The target is the ribonuclease VapC from unclassified Betaproteobacteria.

Target sequence: MLVDTGPLVALFHARDRHHEAAKAILQSNPAALVSTWPVITEACHFLGQAGKRALLAFIRRGGLRLEGLTVDDVPQIDELLVRYEKMDFADATLVLAAEKTGISEIFTVDRRDFETHRTRSGRRFRLLLA

Starting nanobody binder, numbered sequentially along the chain: QVQLQESGGGLVQAGGSLRLSCAASGRTSIIYAIGWFRQAPGKEREFVAAIRWDSGSTKYVDSVKGRFTISRDNSKNTVYLEMNSLKPEDTAVYYCGASVLGIKPVSDESGYDYWGQGTQVTVSS

Structure prediction before any mutation:
């Protein structure tokens, strides 16, 4: 499943209001976790140094796979930002990662973040809400 | 993502020994630490011992230091708790837990994300 900023902050910040709900999703879901570096950058903005280091160590152990971004991806990201005026860059990179991987499940803390978004082929996302 | 299976519990006389095993399966590479906790009837689950997956560093509750030893089998995804000089006060259900996030001390029960079913240890006087 793809992982948004909210769940990463919730998992790696023990006092986050979504911490226990995010852990329950992690505990009950056997699927591999996938995200993008822009999402990690956003998550690290909200984490203290201990949280950042724990997140990076988790990635190093293979707890979260990162889907890469290249210059060849820029036209597709631009299309997404044109199509969805309020979409931020990290969200666009997750939609692109969904295209590349065929993953349609997104772990998020807010249903509205991806409820209306579609892949280039028109596929809907299945949301796992913390 | 991680499954845990305890074994090795049983009935033993005071002063005796047991070895508990915690076998990990699934995505075991994501494990940060394995910990042993115990729960006596009418009590809360309490920390016993933990081992860091990567470093092998260990921690013990004071009441078991010198009597209990936690170790990891390098060839298996198995953690052992060797319990010596057992006392009636050690009677409990013993649980192993796996921490994968690494955001809390290894002695903190709330930092463990996956749990085994437990194994009973009974120490008779």
């Amino acid at each position: 499943m793809l992982v948004d900023t909210g769940p990463l902050v919730a998992l790696f910040h023990a006092r986050d209001r979504h911490h226990e709900a995010a852990k329950a999703i992690l505990q009950s879901n056997p699927a591999a976790l996938v995200s993008t570096w822009p999402v990690i950058t956003e998550a690290c903005h909200f984490l203290g140094q201990a949280g950042k280091r724990a997140l990076l160590a988790f990635i190093r152990r293979g707890g979260l796979r990162l889907e890469g971004l290249t210059v060849d991806d820029v036209p597709q990201i631009d299309e997404l930002l044109v199509r969805y005026e309020k979409m931020d860059f990290a969200d666009a990179t997750l939609v692109l990662a969904a295209e590349k991987t065929g993953i349609s499940e997104i772990f998020t803390v807010d249903r509205r973040d991806f409820e209306t978004h579609r892949t280039r082929s028109g596929r809907r996302f299945r949301l796992l809400l913390a | 993502q991680v499954q845990l299976q305890e074994s090795g519990g049983g009935l033993v006389q005071a002063g005796g020994s047991l070895r508990l095993s915690c076998a990990a399966s699934g995505r075991t590479s994501i494990i940060y630490a394995i910990g042993w906790f115990r729960q006596a009837p009418g009590k809360e689950r309490e920390f016993v011992a933990a081992i860091r997956w990567d470093s092998g560093s260990t921690k013990y509750v004071d009441s078991v230091k010198g009597r209990f030893t936690i170790s990891r089998d390098n060839s298996k995804n198995t953690v052992y708790l060797e319990m010596n000089s057992l006392k009636p006060e050690d009677t409990a259900v013993y649980y192993c837990g796996a921490s994968v996030l690494g955001i809390k001390p290894v002695s903190d029960e709330s930092g463990y994300d996956y749990w085994g079913q437990g194994t009973q240890v009974t120490v008779s006087s």

All structures and outcomes here are computed, with effects judged from interface scores rather than measured by experiment.

## Candidate 1

Problem: How does the starting binder fare with Arg27→Tyr and Ile31→Asp in CDR1, plus Leu101→Ile and Ile103→Asn in CDR3?

Solution: It ranks far lower, with no reliable pose. Originally, Arg27 hydrogen-bonds to the backbone of target Gly62, while Leu101 and Ile103 cover target Leu11, Phe12 and Ala14. Polar Asn may suit that hydrophobic patch poorly, but no mutation is isolated.

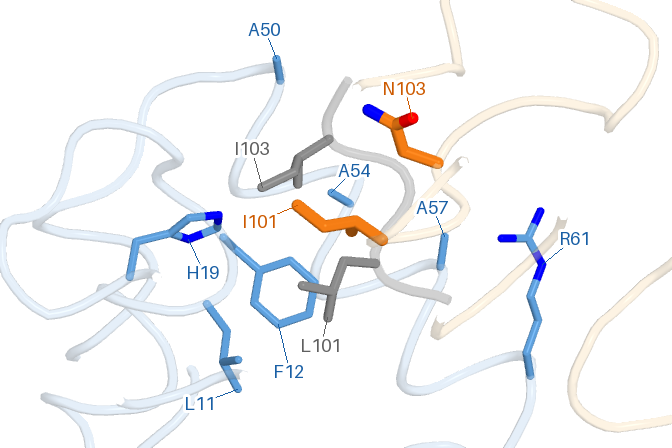
Leu101→Ile and Ile103→Asn near target Leu11 and Phe12, with old side chains gray, new ones orange and target residues blue. Only one of the repeated predictions is pictured each time, with dashes for its possible hydrogen bonds; the text goes by what most predictions agree on, which may be fewer bonds.

## Candidate 2

Problem: What follows from Arg52→Glu in CDR2 with Val100→Pro, Ser110→Arg and Asp113→Leu in CDR3?

Solution: Computed binding is about level, so the starting design stays. Leu113 trades a salt bridge with target Lys23 for packing against target Lys23 and Leu26. Pro100 loses valine's contact with target Phe58, and binder Tyr114 loses a hydrogen bond. Gains and losses may cancel.

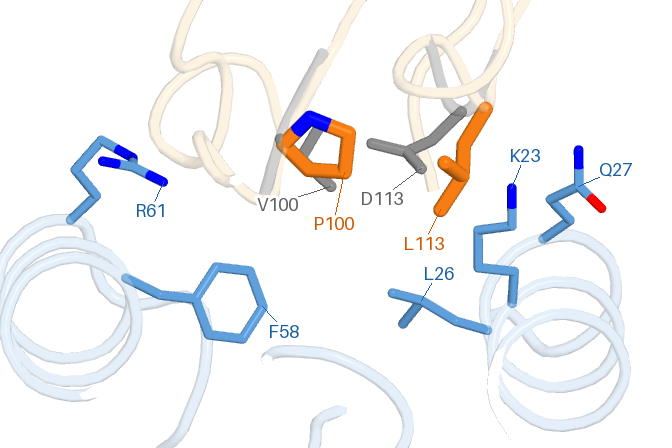
Asp113→Leu and Val100→Pro with target Lys23, Leu26 and Phe58.

## Candidate 3

Problem: Does combining Ser55→Asp, Val100→Ile, Ile103→Val and Ser110→Arg improve on the start?

Solution: The rank is essentially unchanged, and nothing is kept. The longer Ile100 reaches target Leu26 as well as Phe58. The shorter Val103 holds target Phe12 but releases Ala14, which binder Lys104 picks up. Position 55, in CDR2, makes no lasting contact.

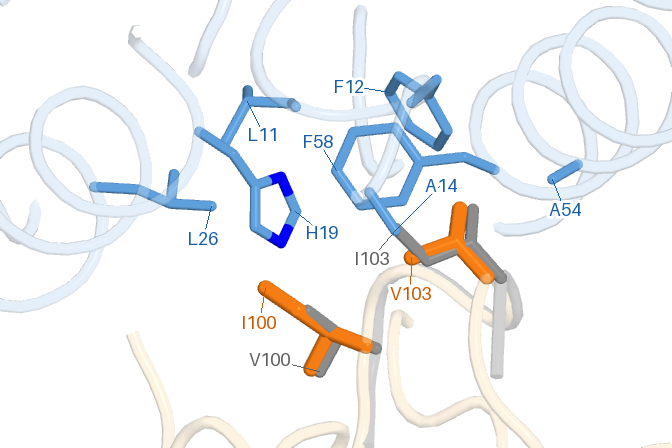
Ile103→Val and Val100→Ile with target Phe12, Ala14, Leu26 and Phe58.

## Candidate 4

Problem: What does Asp113→Leu do alone?

Solution: It is computed to be favorable and gives the best design so far. The salt bridge to target Lys23 goes, but leucine packs against target Leu26 and Gln27 while the backbone hydrogen bond to Gln27 survives. Covering this helix face apparently outweighs the charge pair.

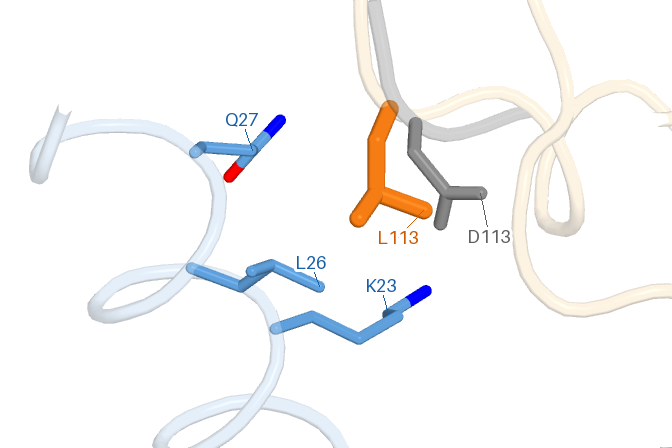
Asp113→Leu beside target Lys23, Leu26 and Gln27.

## Candidate 5

Problem: How do Tyr32→Lys in CDR1 and Leu113→Ile affect the best design so far?

Solution: Computed binding goes down sharply. Tyr32 rested against target Arg61, where lysine now brings a like charge. Ile113 touches target Lys23 and Gln27 but loses Leu26 and the backbone hydrogen bond. Either repulsion or branching close to the backbone could be responsible.

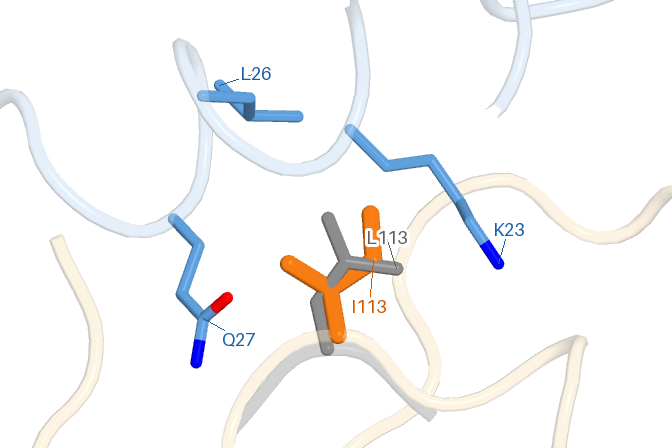
Leu113→Ile with target Lys23, Leu26 and Gln27.

## Candidate 6

Problem: What is the effect of Gly102→Phe in CDR3?

Solution: It is inferior by the score. Both residues only graze target Ala54, so the contacts do not explain the drop. The loop may need glycine's backbone freedom.

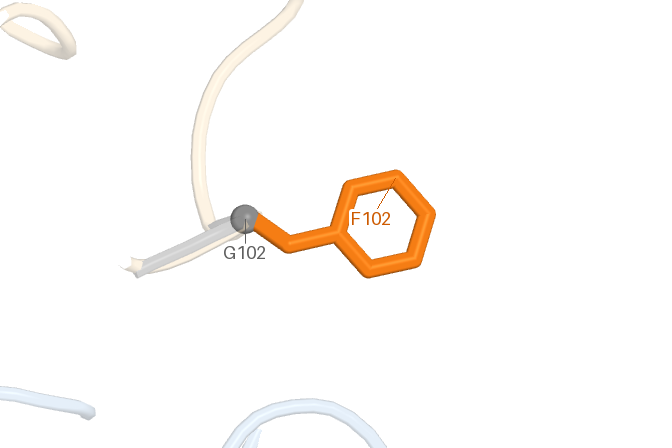
Gly102→Phe, with no target residue close enough to be drawn.

## Candidate 7

Problem: How do Trp53→Arg and Asp54→Glu in CDR2 fare with Val100→Ile and Lys104→Ile in CDR3?

Solution: The candidate ranks higher, and all four mutations carry forward. Glu54, one carbon longer than aspartate, forms a new salt bridge with target Arg60. Ile104 settles against target Ala14, which lysine only brushed, and binder Ile103 gains target His13. Ile100 keeps valine's contacts, and Arg53 makes no stable ones. The charge pair and added packing are plausible contributors, though neither is tested alone.

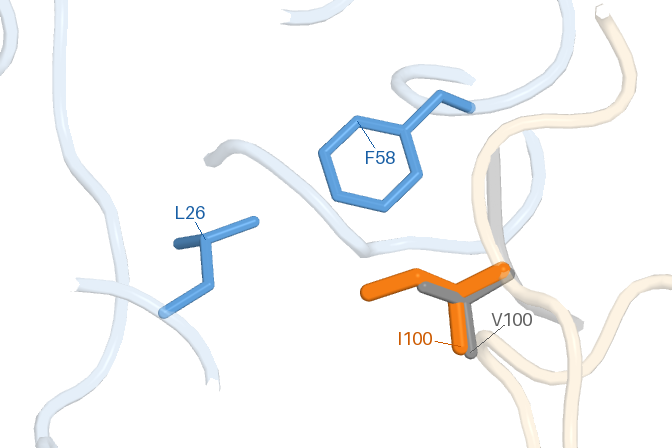
Val100→Ile near target Leu26 and Phe58.

## Candidate 8

Problem: What happens with Ile100→Ala and Ser110→Asn?

Solution: The pair is computed to be unfavorable. Both positions keep their backbone hydrogen bonds, to target Arg61 and Lys23 respectively, but alanine no longer reaches target Phe58. Binder Leu101 picks up that ring, perhaps without fully replacing the lost packing.

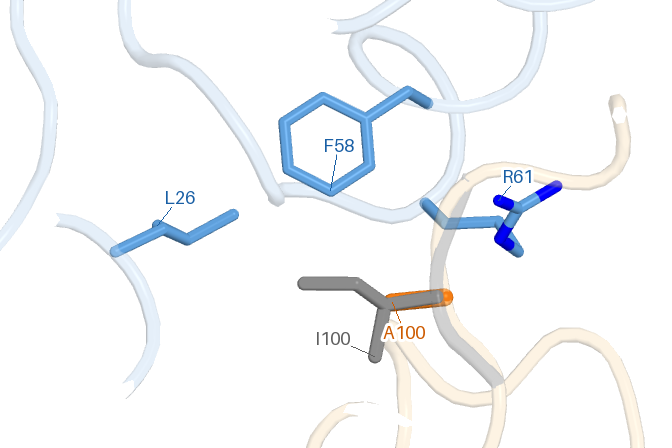
Ile100→Ala with target Leu26, Phe58 and Arg61.

## Candidate 9

Problem: Does Ser110→Arg alone change the ranking?

Solution: Hardly at all, so serine stays. Position 110 hydrogen-bonds to target Lys23 through its own backbone, which either residue can supply.

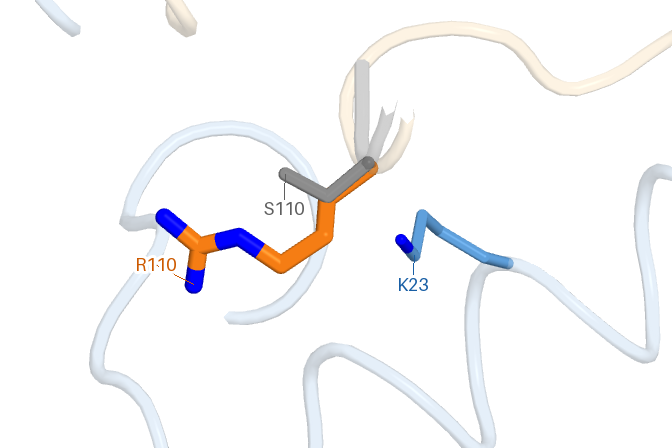
Ser110→Arg beside target Lys23.

## Candidate 10

Problem: How does the best design so far respond to Ser29→Asp, Glu54→Asp, Leu101→Trp and Gly102→Val?

Solution: It ranks much lower and has no dependable pose. The mutations put at risk CDR1 Ser29's hydrogen bond to the backbone of target Arg61, the salt bridge to target Arg60, and leucine's fit against target Leu11 and Phe12. Bulk at 101 and 102 may crowd the loop, but the cause is unresolved.

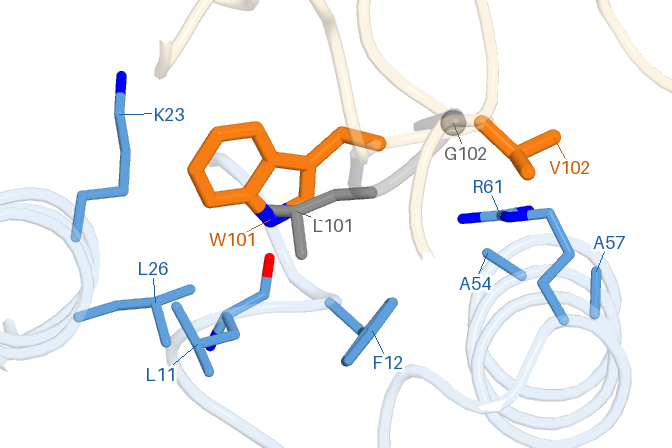
Leu101→Trp and Gly102→Val near target Leu11, Phe12 and Ala54.

## Candidate 11

Problem: What comes of Ile31→Tyr, Ile103→Phe, Ser110→Gln and Leu113→Thr?

Solution: Computed binding falls steeply. Phe103 extends its packing to target Leu11, Ala50 and Ala54, and Gln110 adds hydrogen bonds to target Glu20 and the Ala14 backbone. Tyr31 remains peripheral. Thr113, however, loses all of leucine's packing on target Lys23, Leu26 and Gln27, which may outweigh the additions. More contacts need not mean a higher rank.

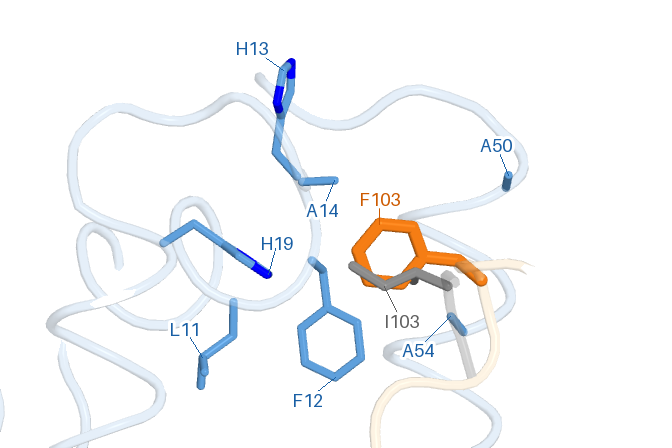
Ile103→Phe among target Leu11, Phe12, His13, Ala14, Ala50 and Ala54.

## Candidate 12

Problem: Where do Arg27→His, Ile31→Val, Tyr32→Asp and Ile103→Lys leave the design?

Solution: It is far inferior by the score, and the model cannot place it with confidence. Ile103 lay against target Phe12, His13 and Ala14, a largely nonpolar surface where burying a charge could be costly. The three CDR1 mutations may also contribute.

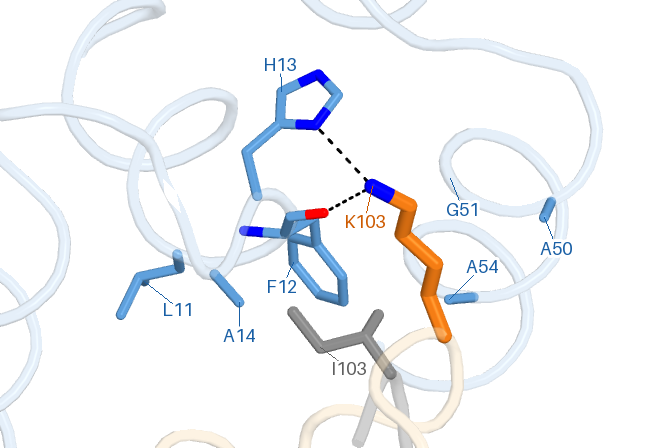
Ile103→Lys near target Phe12, His13 and Ala14.

## Candidate 13

Problem: What is the outcome of Ile31→Leu, Tyr32→Leu, Ile104→Ser and Leu113→Val?

Solution: The candidate ranks lower. Ser104 gives up target Ala14, Val113 stops packing against target Gln27, and binder Gln1 and Ile30 lose contacts too. Leu31 makes no lasting contact. Leu32 does pack against target Arg61, but apparently cannot offset the scattered losses.

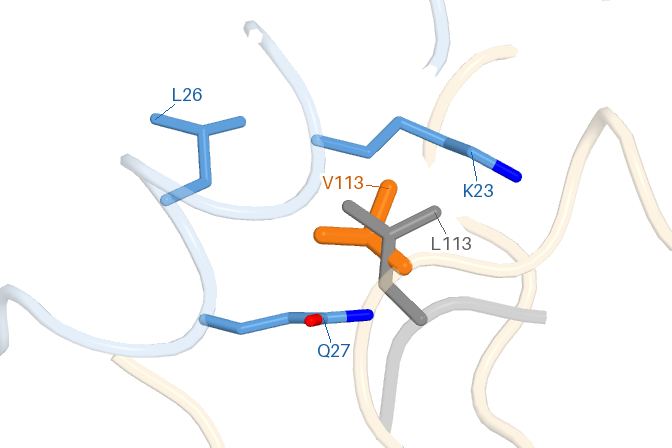
Leu113→Val with target Lys23, Leu26 and Gln27.

## Candidate 14

Problem: How do Ser29→Tyr, Glu54→Asp, Leu113→Phe and Tyr114→Arg compare with the best design so far?

Solution: They are computed to be strongly unfavorable. Tyr29 swaps the hydrogen bond to target Arg61 for packing on target Gly62, and Asp54 loses the Arg60 salt bridge. Phe113 still covers the helix but loses its backbone hydrogen bond to target Gln27. At 114, the hydrogen bond moves from the backbone of target Leu26 to that of Gln27. The lost polar contacts may add up.

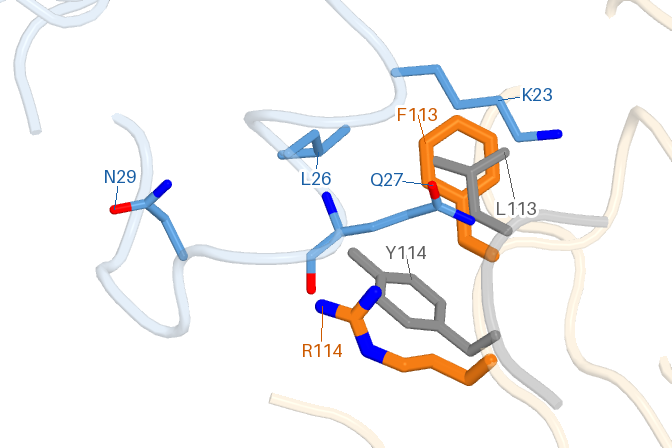
Leu113→Phe and Tyr114→Arg along target Lys23, Leu26, Gln27 and Asn29.

## Candidate 15

Problem: What does Arg27→Lys do in CDR1?

Solution: Computed binding holds steady, and arginine is retained. Lysine makes the same hydrogen bond to the backbone of target Gly62, suggesting that either long, positive donor serves.

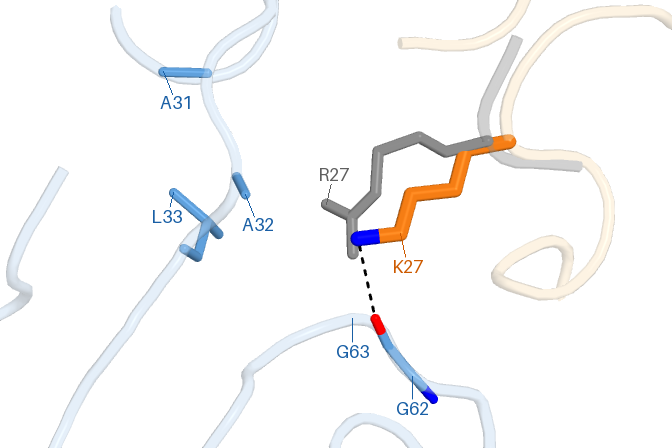
Arg27→Lys near target Gly62 and Gly63.

## Candidate 16

Problem: How does Ser99→Asp in CDR3 fare alongside Ser110→Arg?

Solution: The pair is superior by the score and joins the best design so far. Since Ser110→Arg alone was neutral, Asp99 seems to matter, by itself or with Arg110. The contacts do not explain the gain: Asp99 has no stable target partner, and binder Ile103 and Ile104 lose target His13 and Ala14 respectively. An effect on loop shape is possible.

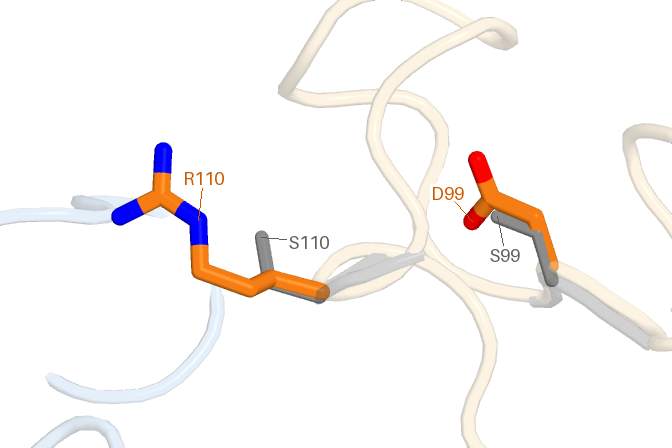
Ser110→Arg and Ser99→Asp, with no target residue near enough to be drawn.

## Candidate 17

Problem: What results from Ile30→Arg, Arg52→Glu, Glu54→Ser and Arg110→Ser?

Solution: The rank drops a long way. In CDR1, Arg30 leaves target Gly63 and reaches target Ala31, Leu33 and Phe58, while binder Gln1 and Arg27 lose their original hydrogen bonds. Ser54 forfeits the salt bridge to target Arg60, and Ser110 only skims target Lys23. Both the rearrangement and the lost charge pair could be costly.

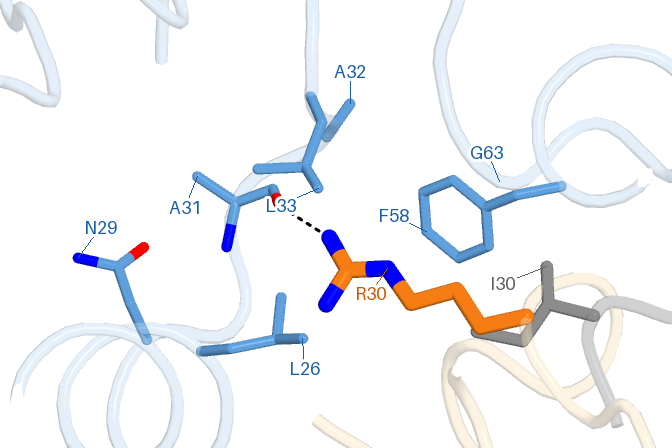
Ile30→Arg among target Ala31, Leu33, Phe58 and Gly63.

## Candidate 18

Problem: What is the effect of Leu101→Arg with Tyr114→Phe?

Solution: Computed binding goes down markedly. Arg101 hydrogen-bonds to target His19 and the Leu11 backbone, but stops packing against Leu11 and brings its charge close to target Lys23. Phe114 packs more closely on target Leu26 and Gln27 than tyrosine did, so arginine is the likelier cause, though it is not isolated.

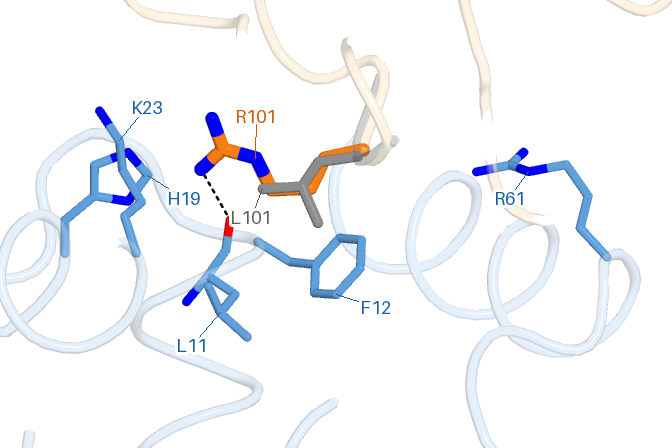
Leu101→Arg with target Leu11, Phe12, His19 and Lys23.

## The final design

Candidate 16 is the best overall, ranking far above the start with a confidently predicted interface. It carries Trp53→Arg, Asp54→Glu, Ser99→Asp, Val100→Ile, Lys104→Ile, Ser110→Arg and Asp113→Leu.

Final sequence: QVQLQESGGGLVQAGGSLRLSCAASGRTSIIYAIGWFRQAPGKEREFVAAIRRESGSTKYVDSVKGRFTISRDNSKNTVYLEMNSLKPEDTAVYYCGADILGIIPVSDERGYLYWGQGTQVTVSS

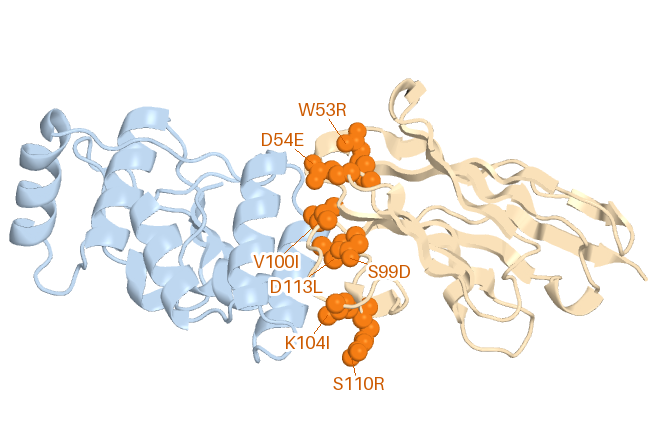
The final complex, with the target pale blue, the binder pale orange and side chains that differ from the start as orange spheres.

## What the target wants

The predictions favor aliphatic side chains in CDR3: Ile100 against target Phe58, Leu101 against target Leu11 and Phe12, Ile103 against target Phe12 and Ala14, and Leu113 along target Lys23, Leu26 and Gln27. Leu113 has the clearest support, as it improves the rank alone.

Around this core, they favor Glu54 paired with target Arg60, and keeping the hydrogen bonds from binder Gln1, Arg27 and Ser29 to the target's backbone. Lysine also serves at 27. Binder positions 30, 100, 110 and 113 hydrogen-bond through their own backbones, and 110 accepts serine or arginine. Asp99 with Arg110 is favored for reasons the contacts leave open.

The predictions discourage bulk at binder position 102. With less certainty, since these mutations came in groups, they also discourage polar or charged residues at 101 and 103, alanine at 100, replacing Leu113, and positive charge beside target Arg61 or at 101 near target Lys23.